Interviewer: The target is a phage tail assembly protein: MSSKTKTPTDTVIERDGFAEITLTRPRQVNGMETAVLRMREPTVEDMERYQDDKGSDAQREVRMIANLCEISPEDVRKMPLRDYARLQAGVALFTT

The starting minibinder is: GIEVDEEDYEEVLELTRMVIPPSKMDDLRDYIKEKAEEDPELKKALKEVAGVDIDELSDDEFLEAMAKLFLAKGTSFSDVLNFLLINSQ

Predicted complex (target, then binder):
């Protein structure tokens, strides 16, 4: 038995208080080889910070994602678009 | 036009369908149209991926256009995510 029929992807999975994001391959993140990122659930404070932040939607988004995953914005910017899409989906999961 | 890798497209489309609730589809269309009126590059890209006014697309076709737009621009999904963030509870 599997919940996959209601979850279209195995790469972005909601856990208890965080999302588990599987990268397309292991990558150097924070100086460590990383295959799975943990993205904590945004709080109201996180959302306020996002709304008050400066720059384009994309720049603010990168900083929010970086904070939620406890990685640097530079590490997020280096992600291939396919991995970045997974990170965006992780944030979006908590808004539905 | 806009050219995308098929495997990337299929995954991004799958992710897009996962995170956009059907109940917010019309509001999302309106938001994207408003953003396109403020951003000529977005308007051009949207016309290239959709081929028609997005009001004329089915919900599935609209989501397909959004997935293609994300892969072509990298920042277009940020408009979708921003919409979801400002409309969260």
């Amino acid at each position: 038995m599997s919940s996959k029929t209601k979850t279209p992807t195995d790469t972005v999975i909601e856990r208890d208080g965080f999302a588990e994001i599987t990268l397309t391959r292991p990558r150097q993140v924070n100086g460590m080889e990383t295959a799975v990122l943990r993205m904590r659930e945004p709080t109201v404070e996180d959302m306020e910070r996002y709304q008050d932040d400066k720059g384009s939607d994309a720049q603010r988004e990168v900083r929010m994602i970086a904070n939620l995953c406890e990685i640097s914005p530079e590490d997020v910017r280096k992600m291939p678009l396919r991995d970045y899409a997974r990170l965006q989906a992780g944030v979006a999961l908590f808004t539905t | 036009g806009i050219e995308v890798d098929e495997e990337d497209y299929e995954e991004v489309l799958e992710l897009t369908r996962m995170v956009i609730p059907p109940s917010k589809m019309d509001d999302l269309r309106d938001y994207i149209k408003e953003k396109a009126e403020e951003d000529p590059e977005l308007k051009k890209a949207l016309k290239e991926v959709a081929g028609v006014d997005i009001d004329e697309l089915s919900d599935d076709e609209f989501l397909e256009a959004m997935a293609k737009l994300f892969l072509a621009k990298g920042t277009s999904f940020s408009d979708v995510l921003n919409f979801l963030l400002i409309n969260s509870q």

Designer: All structures and binding outcomes here are computed predictions, not laboratory measurements.

Interviewer: The first trial swaps binder methionine 18 to arginine, serine 78 to alanine and leucine 81 to isoleucine. What happens?

Designer: Met18 rests against target Pro8 and Val12, Ser78 hydrogen-bonds to target Glu61, and Leu81 meets target Glu61, Gln88, Val91 and Ala92. The swaps are predicted to impair binding and are dropped. Arg18 gains a hydrogen bond to target Val12's backbone, but Ala78 lacks the bonding hydroxyl and Ile81 keeps only Glu61. Those losses probably outweigh the gain.

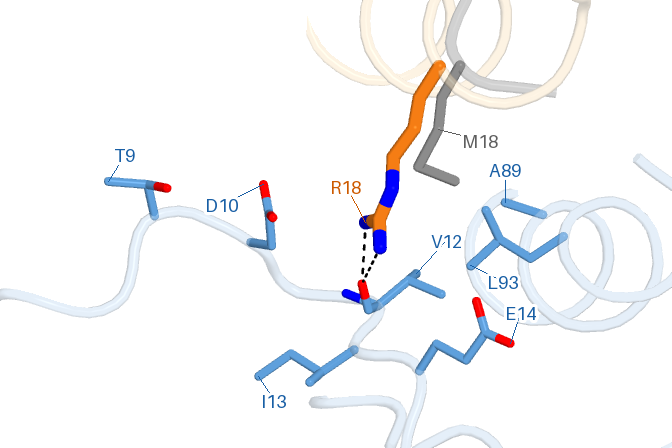
Methionine 18 (gray) to arginine (orange), with target Val12 and Leu93 (blue). In every panel, a dashed line is a polar contact in that particular model; the text goes by what most predictions agree on, which may be fewer bonds.

Interviewer: And binder glycine 1 to histidine, with serine 23 to glutamate?

Designer: Neither original residue has a steady target contact. This is a better predicted binder and becomes the best design so far. The replacements make no lasting contact either, so the interface offers no explanation.

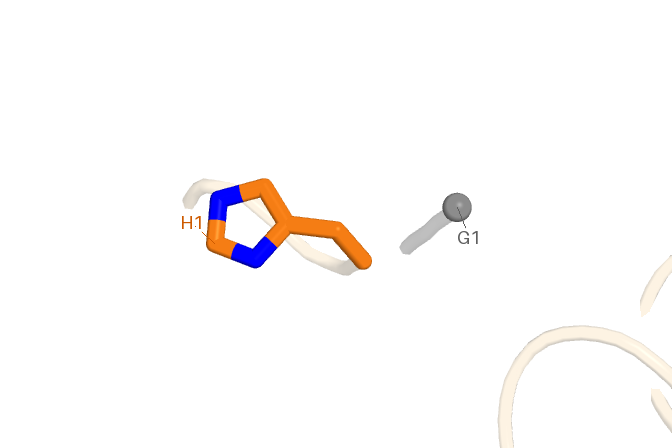
Glycine 1 to histidine, with no target residue close enough to draw.

Interviewer: What about binder valine 19 to isoleucine, isoleucine 32 to methionine and asparagine 82 to isoleucine?

Designer: Val19 sits against target Ala89 and Ala92, Asn82 hydrogen-bonds to target Tyr50, and Ile32 has no regular partner. The modelled interface deteriorates sharply, leaving no reliable placement, so the swaps are discarded. Isoleucine may crowd the alanines at 19, and its side chain cannot hydrogen-bond at 82.

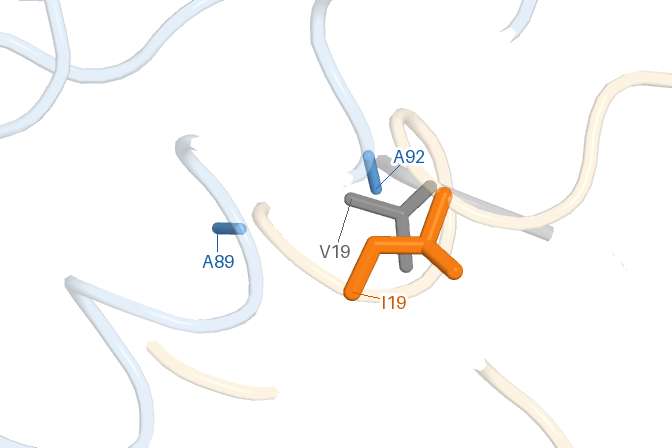
Valine 19 to isoleucine, with target Ala89 and Ala92.

Interviewer: Next come binder threonine 16 to leucine, methionine 66 to isoleucine and phenylalanine 70 to histidine.

Designer: Only Phe70 engages the target, at Leu81, Tyr84 and Ala85. The variant is predicted to bind more tightly, and all three swaps stay. His70 still lies against target Leu81 and Ala85, and adds a hydrogen bond to that leucine's backbone. A ring that both packs and bonds plausibly helps, though binder Val12 and Met18 also gain contacts.

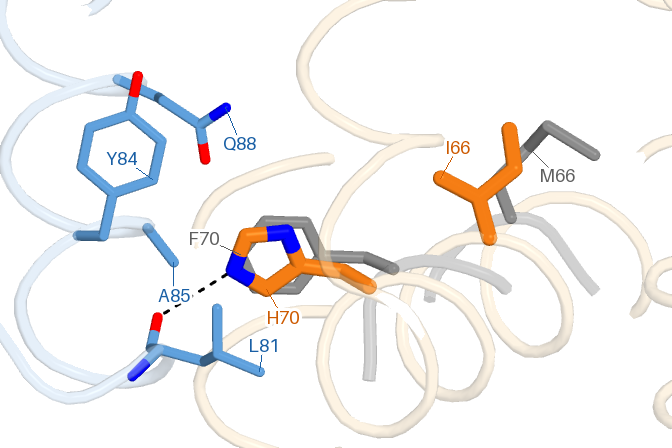
Phenylalanine 70 to histidine and methionine 66 to isoleucine, with target Leu81 and Ala85.

Interviewer: How about binder alanine 45 to glycine, lysine 68 to isoleucine and asparagine 82 to proline?

Designer: Of these, just Asn82 holds the target, through Tyr50. This is a far poorer predicted binder, with no dependable pose, and is set aside. Proline removes the hydrogen bond and may distort the binder's fifth helix.

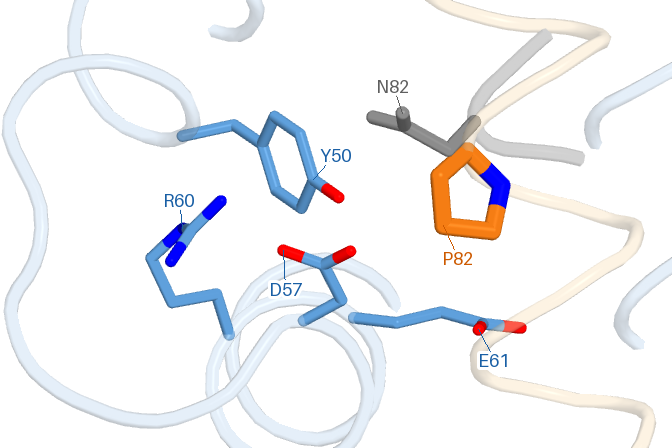
Asparagine 82 to proline, with target Tyr50 and Asp57.

Interviewer: What follows from binder arginine 17 to lysine, glutamate 34 to lysine and leucine 85 to isoleucine?

Designer: Leu85 alone makes steady contact, with target Met47, Tyr50 and Thr95. The modelled interface improves, and the set carries forward. Ile85 keeps Met47 and Tyr50 but loses Thr95. It remains a hydrophobic match for that patch, but the contacts don't explain the gain.

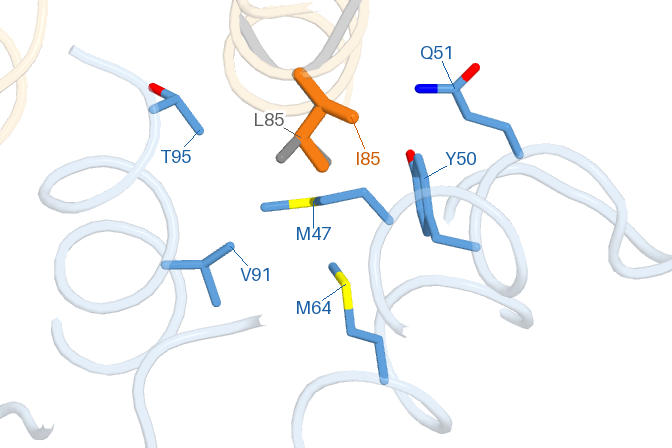
Leucine 85 to isoleucine, with target Met47, Tyr50 and Thr95.

Interviewer: And binder glutamate 14 to methionine, with serine 78 to lysine?

Designer: Glu14 grazes target Pro8, while Ser78 now hydrogen-bonds to target Glu61 and Gln88. The pair is predicted to impair binding severely and is rejected. No convincing complex forms. Although lysine's charge complements Glu61, it may be too long for the space serine occupies.

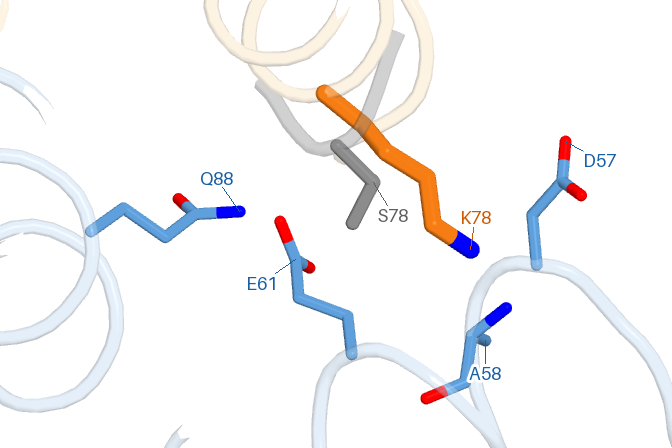
Serine 78 to lysine, with target Glu61 and Gln88.

Interviewer: Suppose the binder swaps leucine 71 to phenylalanine, glycine 74 to alanine and isoleucine 85 back to leucine?

Designer: Leu71 leans on target Leu81 and Arg82, Gly74 brushes that same leucine, and Ile85 covers target Met47 and Tyr50. This version is predicted to bind more weakly, so the best design so far stands. Leu85 regains target Thr95, but Phe71 loses Arg82 and binder Val12 leaves target Ala85. The bulkier ring perhaps shifts the packing.

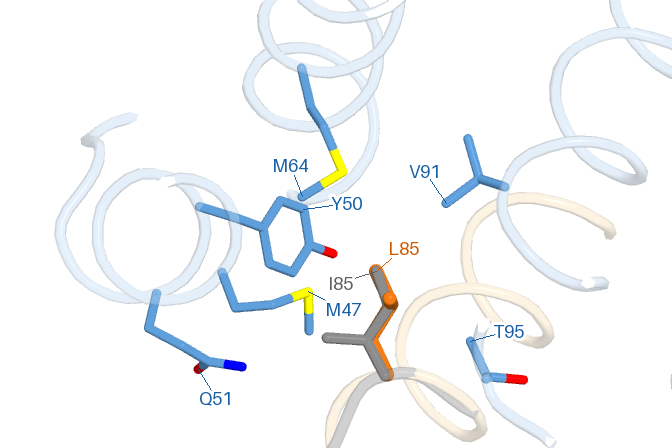
Isoleucine 85 to leucine, with target Met47, Tyr50 and Thr95.

Interviewer: What of binder glycine 74 to methionine, phenylalanine 77 to valine and leucine 81 to methionine?

Designer: Gly74 skims target Leu81, Phe77 spans target Ala85, Gln88 and Ala89, and binder Leu81 nestles among target Glu61, Gln88, Val91 and Ala92. The modelled interface deteriorates greatly, and nothing is kept. With no trustworthy pose, I can only infer that valine is too small to replace the ring, or that the methionines fit badly.

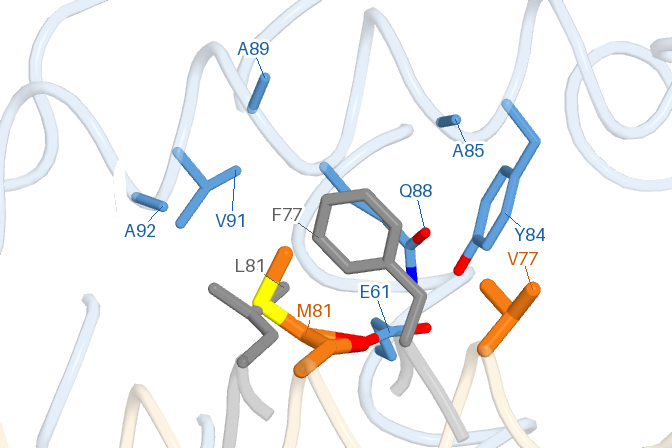
Leucine 81 to methionine and phenylalanine 77 to valine, with target Ala85, Gln88 and Val91.

Interviewer: Then binder glutamate 14 to tyrosine, tyrosine 31 to histidine and phenylalanine 77 to tyrosine?

Designer: Glu14 and Tyr31 lightly touch target Pro8 and Asp57 respectively, while Phe77 covers the target helix around Gln88. The result is a much poorer predicted binder, without a settled position, and is dropped. Burying a hydroxyl at 77 could be costly, though that swap isn't isolated.

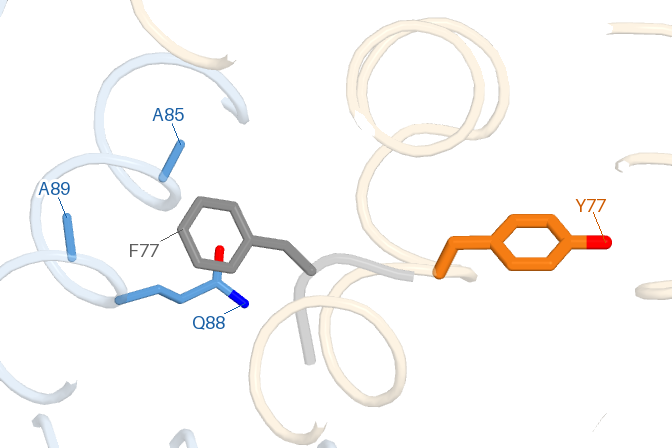
Phenylalanine 77 to tyrosine, overlaid on the earlier pose, with target Ala85, Gln88 and Ala89.

Interviewer: How do binder glutamate 11 to aspartate, alanine 45 to glycine and serine 76 to glycine fare?

Designer: Glu11 forms salt bridges with target Arg82 and Arg86; the others lack steady contacts. Together the swaps are predicted to improve binding, and they are retained. Asp11 keeps only the Arg86 bridge, while binder Asp79 no longer sits close to target Asp57. Relief of that repulsion may contribute. Gly45's presence here also suggests it was not the main problem in the earlier proline trial.

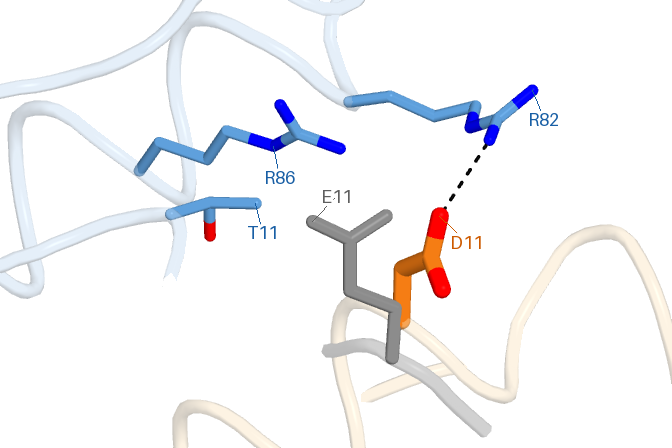
Glutamate 11 to aspartate, with target Arg82 and Arg86.

Interviewer: Now binder leucine 71 to tryptophan, isoleucine 85 to glutamine and serine 88 to leucine?

Designer: On the target, Leu71 touches Leu81 and Arg82, Ile85 touches Met47 and Tyr50, and Ser88 touches Thr95. The design is predicted to bind far more weakly and is discarded. Its placement is uncertain, but larger residues at 71 and 88 might clash, and polar glutamine probably suits the hydrophobic patch poorly.

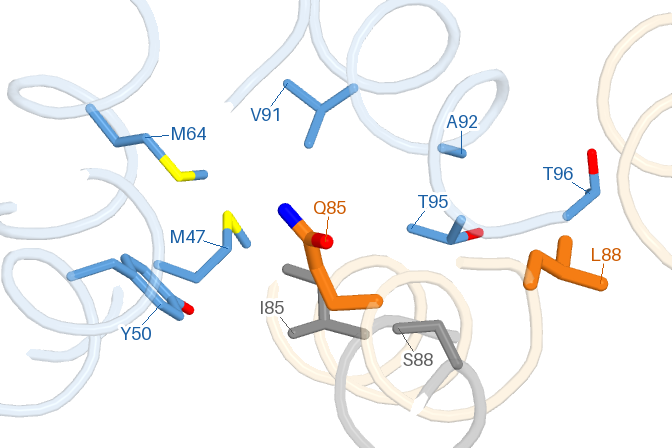
Isoleucine 85 to glutamine and serine 88 to leucine, overlaid on the earlier pose, with target Met47, Tyr50 and Thr95.

Interviewer: And binder leucine 71 to lysine, asparagine 82 to isoleucine and serine 88 to aspartate?

Designer: Leu71 and Ser88 pack as just described, and Asn82 bonds to target Tyr50. The modelled interface deteriorates badly, with no clear docking, so these go too. Likely causes are the lost hydrogen bond and the cost of stripping water from two new charges.

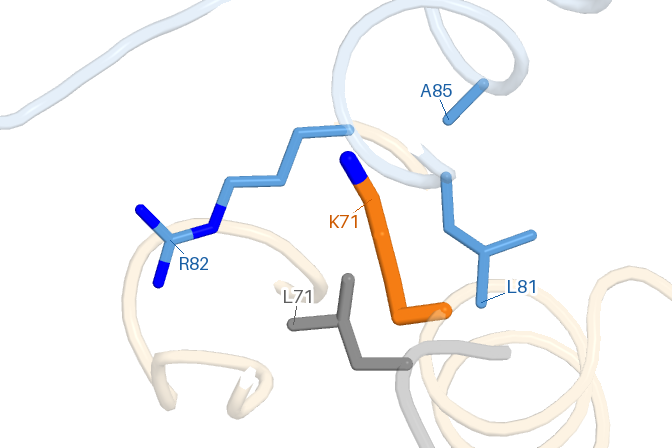
Leucine 71 to lysine, with target Leu81 and Arg82.

Interviewer: What about binder leucine 15 to valine, leucine 81 to proline and leucine 84 to asparagine?

Designer: Leu15 lies across target Ala85, Arg86 and Ala89, binder Leu81 fills the site beside target Val91, and Leu84 just reaches target Ala92 and Thr95. This trial is predicted to impair binding heavily, yields no credible pose and is dropped. All three swaps reduce hydrophobic bulk, and proline probably disrupts the helix as well.

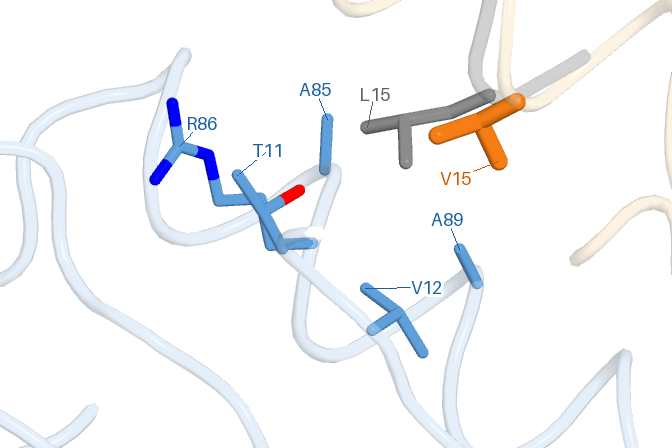
Leucine 15 to valine, overlaid on the earlier pose, with target Ala85, Arg86 and Ala89.

Interviewer: Take binder lysine 17 to arginine, lysine 44 to glutamate and histidine 70 to lysine.

Designer: Only His70 has steady target partners, Leu81 and Ala85, including its backbone hydrogen bond. The variant is a poorer predicted binder and isn't adopted. Lys70 preserves the packing but bonds to target Gln88 instead, suggesting the backbone bond is more valuable, although the other swaps may matter.

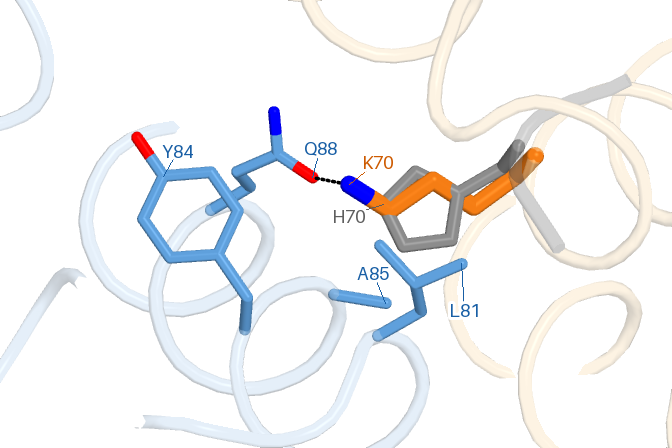
Histidine 70 to lysine, with target Leu81, Ala85 and Gln88.

Interviewer: What comes of binder methionine 18 to tyrosine, serine 78 to proline and asparagine 82 to arginine?

Designer: Met18 contacts target Val12 and Leu93, while Ser78 and Asn82 supply the hydrogen bonds to target Glu61, Gln88 and Tyr50. The modelled interface deteriorates, leaving the best design so far unchanged. Tyr18 and Pro78 find packing, but those bonds vanish. Arg82 forms a salt bridge with target Asp57 yet approaches target Arg60, and binder Asp79 nears Asp57 again. Lost bonds and like charges probably outweigh the bridge.

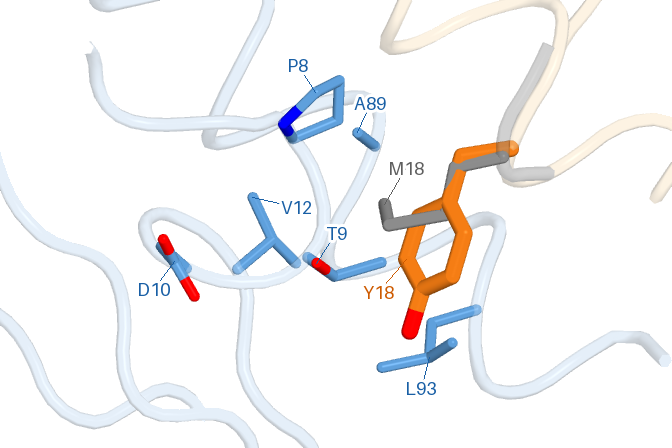
Methionine 18 to tyrosine, with target Pro8, Thr9 and Leu93.

Interviewer: And binder lysine 35 to threonine, histidine 70 to phenylalanine and leucine 71 to alanine?

Designer: Lys35 grazes target Asp57, while His70 and Leu71 both hold target Leu81. This combination is predicted to bind much more weakly, cannot be placed reliably and is rejected. Phenylalanine docks in the starting design, so losing histidine's bond together with leucine's bulk may be the trouble.

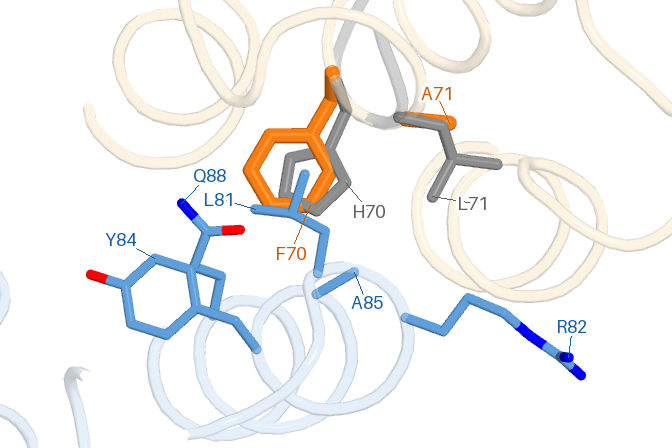
Histidine 70 to phenylalanine and leucine 71 to alanine, overlaid on the earlier pose, with target Leu81 and Arg82.

Interviewer: How about binder valine 19 to isoleucine, histidine 70 to phenylalanine and glycine 76 to aspartate?

Designer: Val19 meets target Ala89 and Ala92, His70 bonds to target Leu81, and Gly76 has no consistent contact. The outcome is a far poorer predicted binder with no secure pose, and it isn't kept. Besides the missing bond, Ile19 may crowd the alanines, and Asp76 may repel target Asp57 and Glu61.

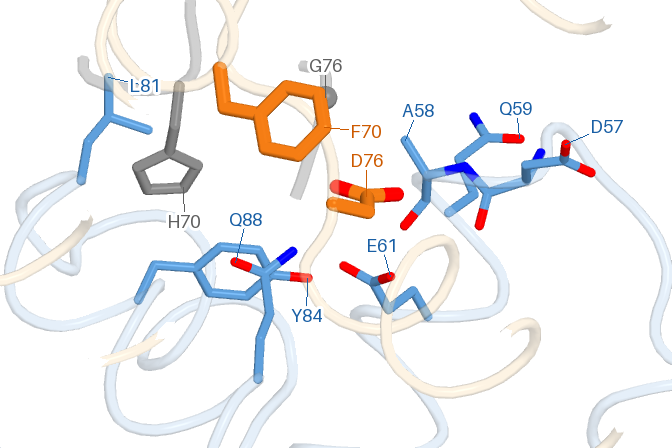
Histidine 70 to phenylalanine and glycine 76 to aspartate, overlaid on the earlier pose, with target Asp57, Glu61 and Leu81.

Interviewer: Which design is best overall?

Designer: The one from the eleventh trial, a far better predicted binder than the start, with a confidently modelled interface: HIEVDEEDYEDVLELLKMVIPPEKMDDLRDYIKKKAEEDPELKKGLKEVAGVDIDELSDDEFLEAIAKLHLAKGTGFSDVLNFLIINSQ

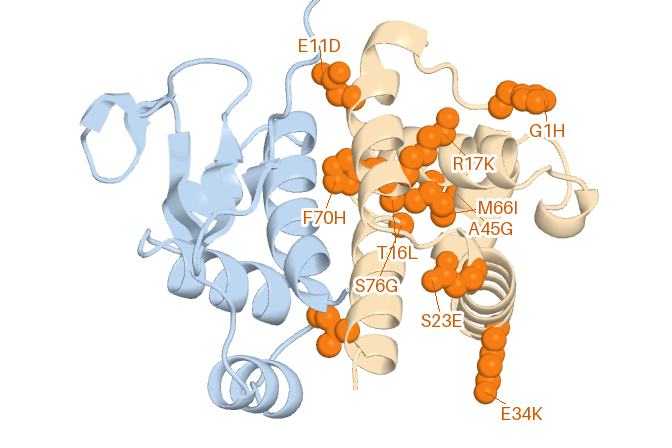
The final complex, with the target pale blue, the binder pale orange and changed side chains as orange spheres.

Interviewer: So what does this target want from a binder?

Designer: The predictions favor hydrophobic cover for the target helix from Leu81 to Leu93, supplied by binder Val12, Leu15, Met18, Val19, Leu71, Phe77 and Leu81. Binder Ile85 covers target Met47 and Tyr50, and small Ser88 meets target Thr95. They also favor compact polar binder residues: Asp11 for target Arg86, His70 for target Leu81's backbone, Ser78 for target Glu61 and Gln88, and Asn82 for target Tyr50.

Because the swaps come in groups, individual preferences remain inferences. Still, the predictions argue against prolines in the binder's fifth helix, losing those hydrogen bonds, resizing or adding polarity to the central packing residues, and placing negative charge near target Asp57.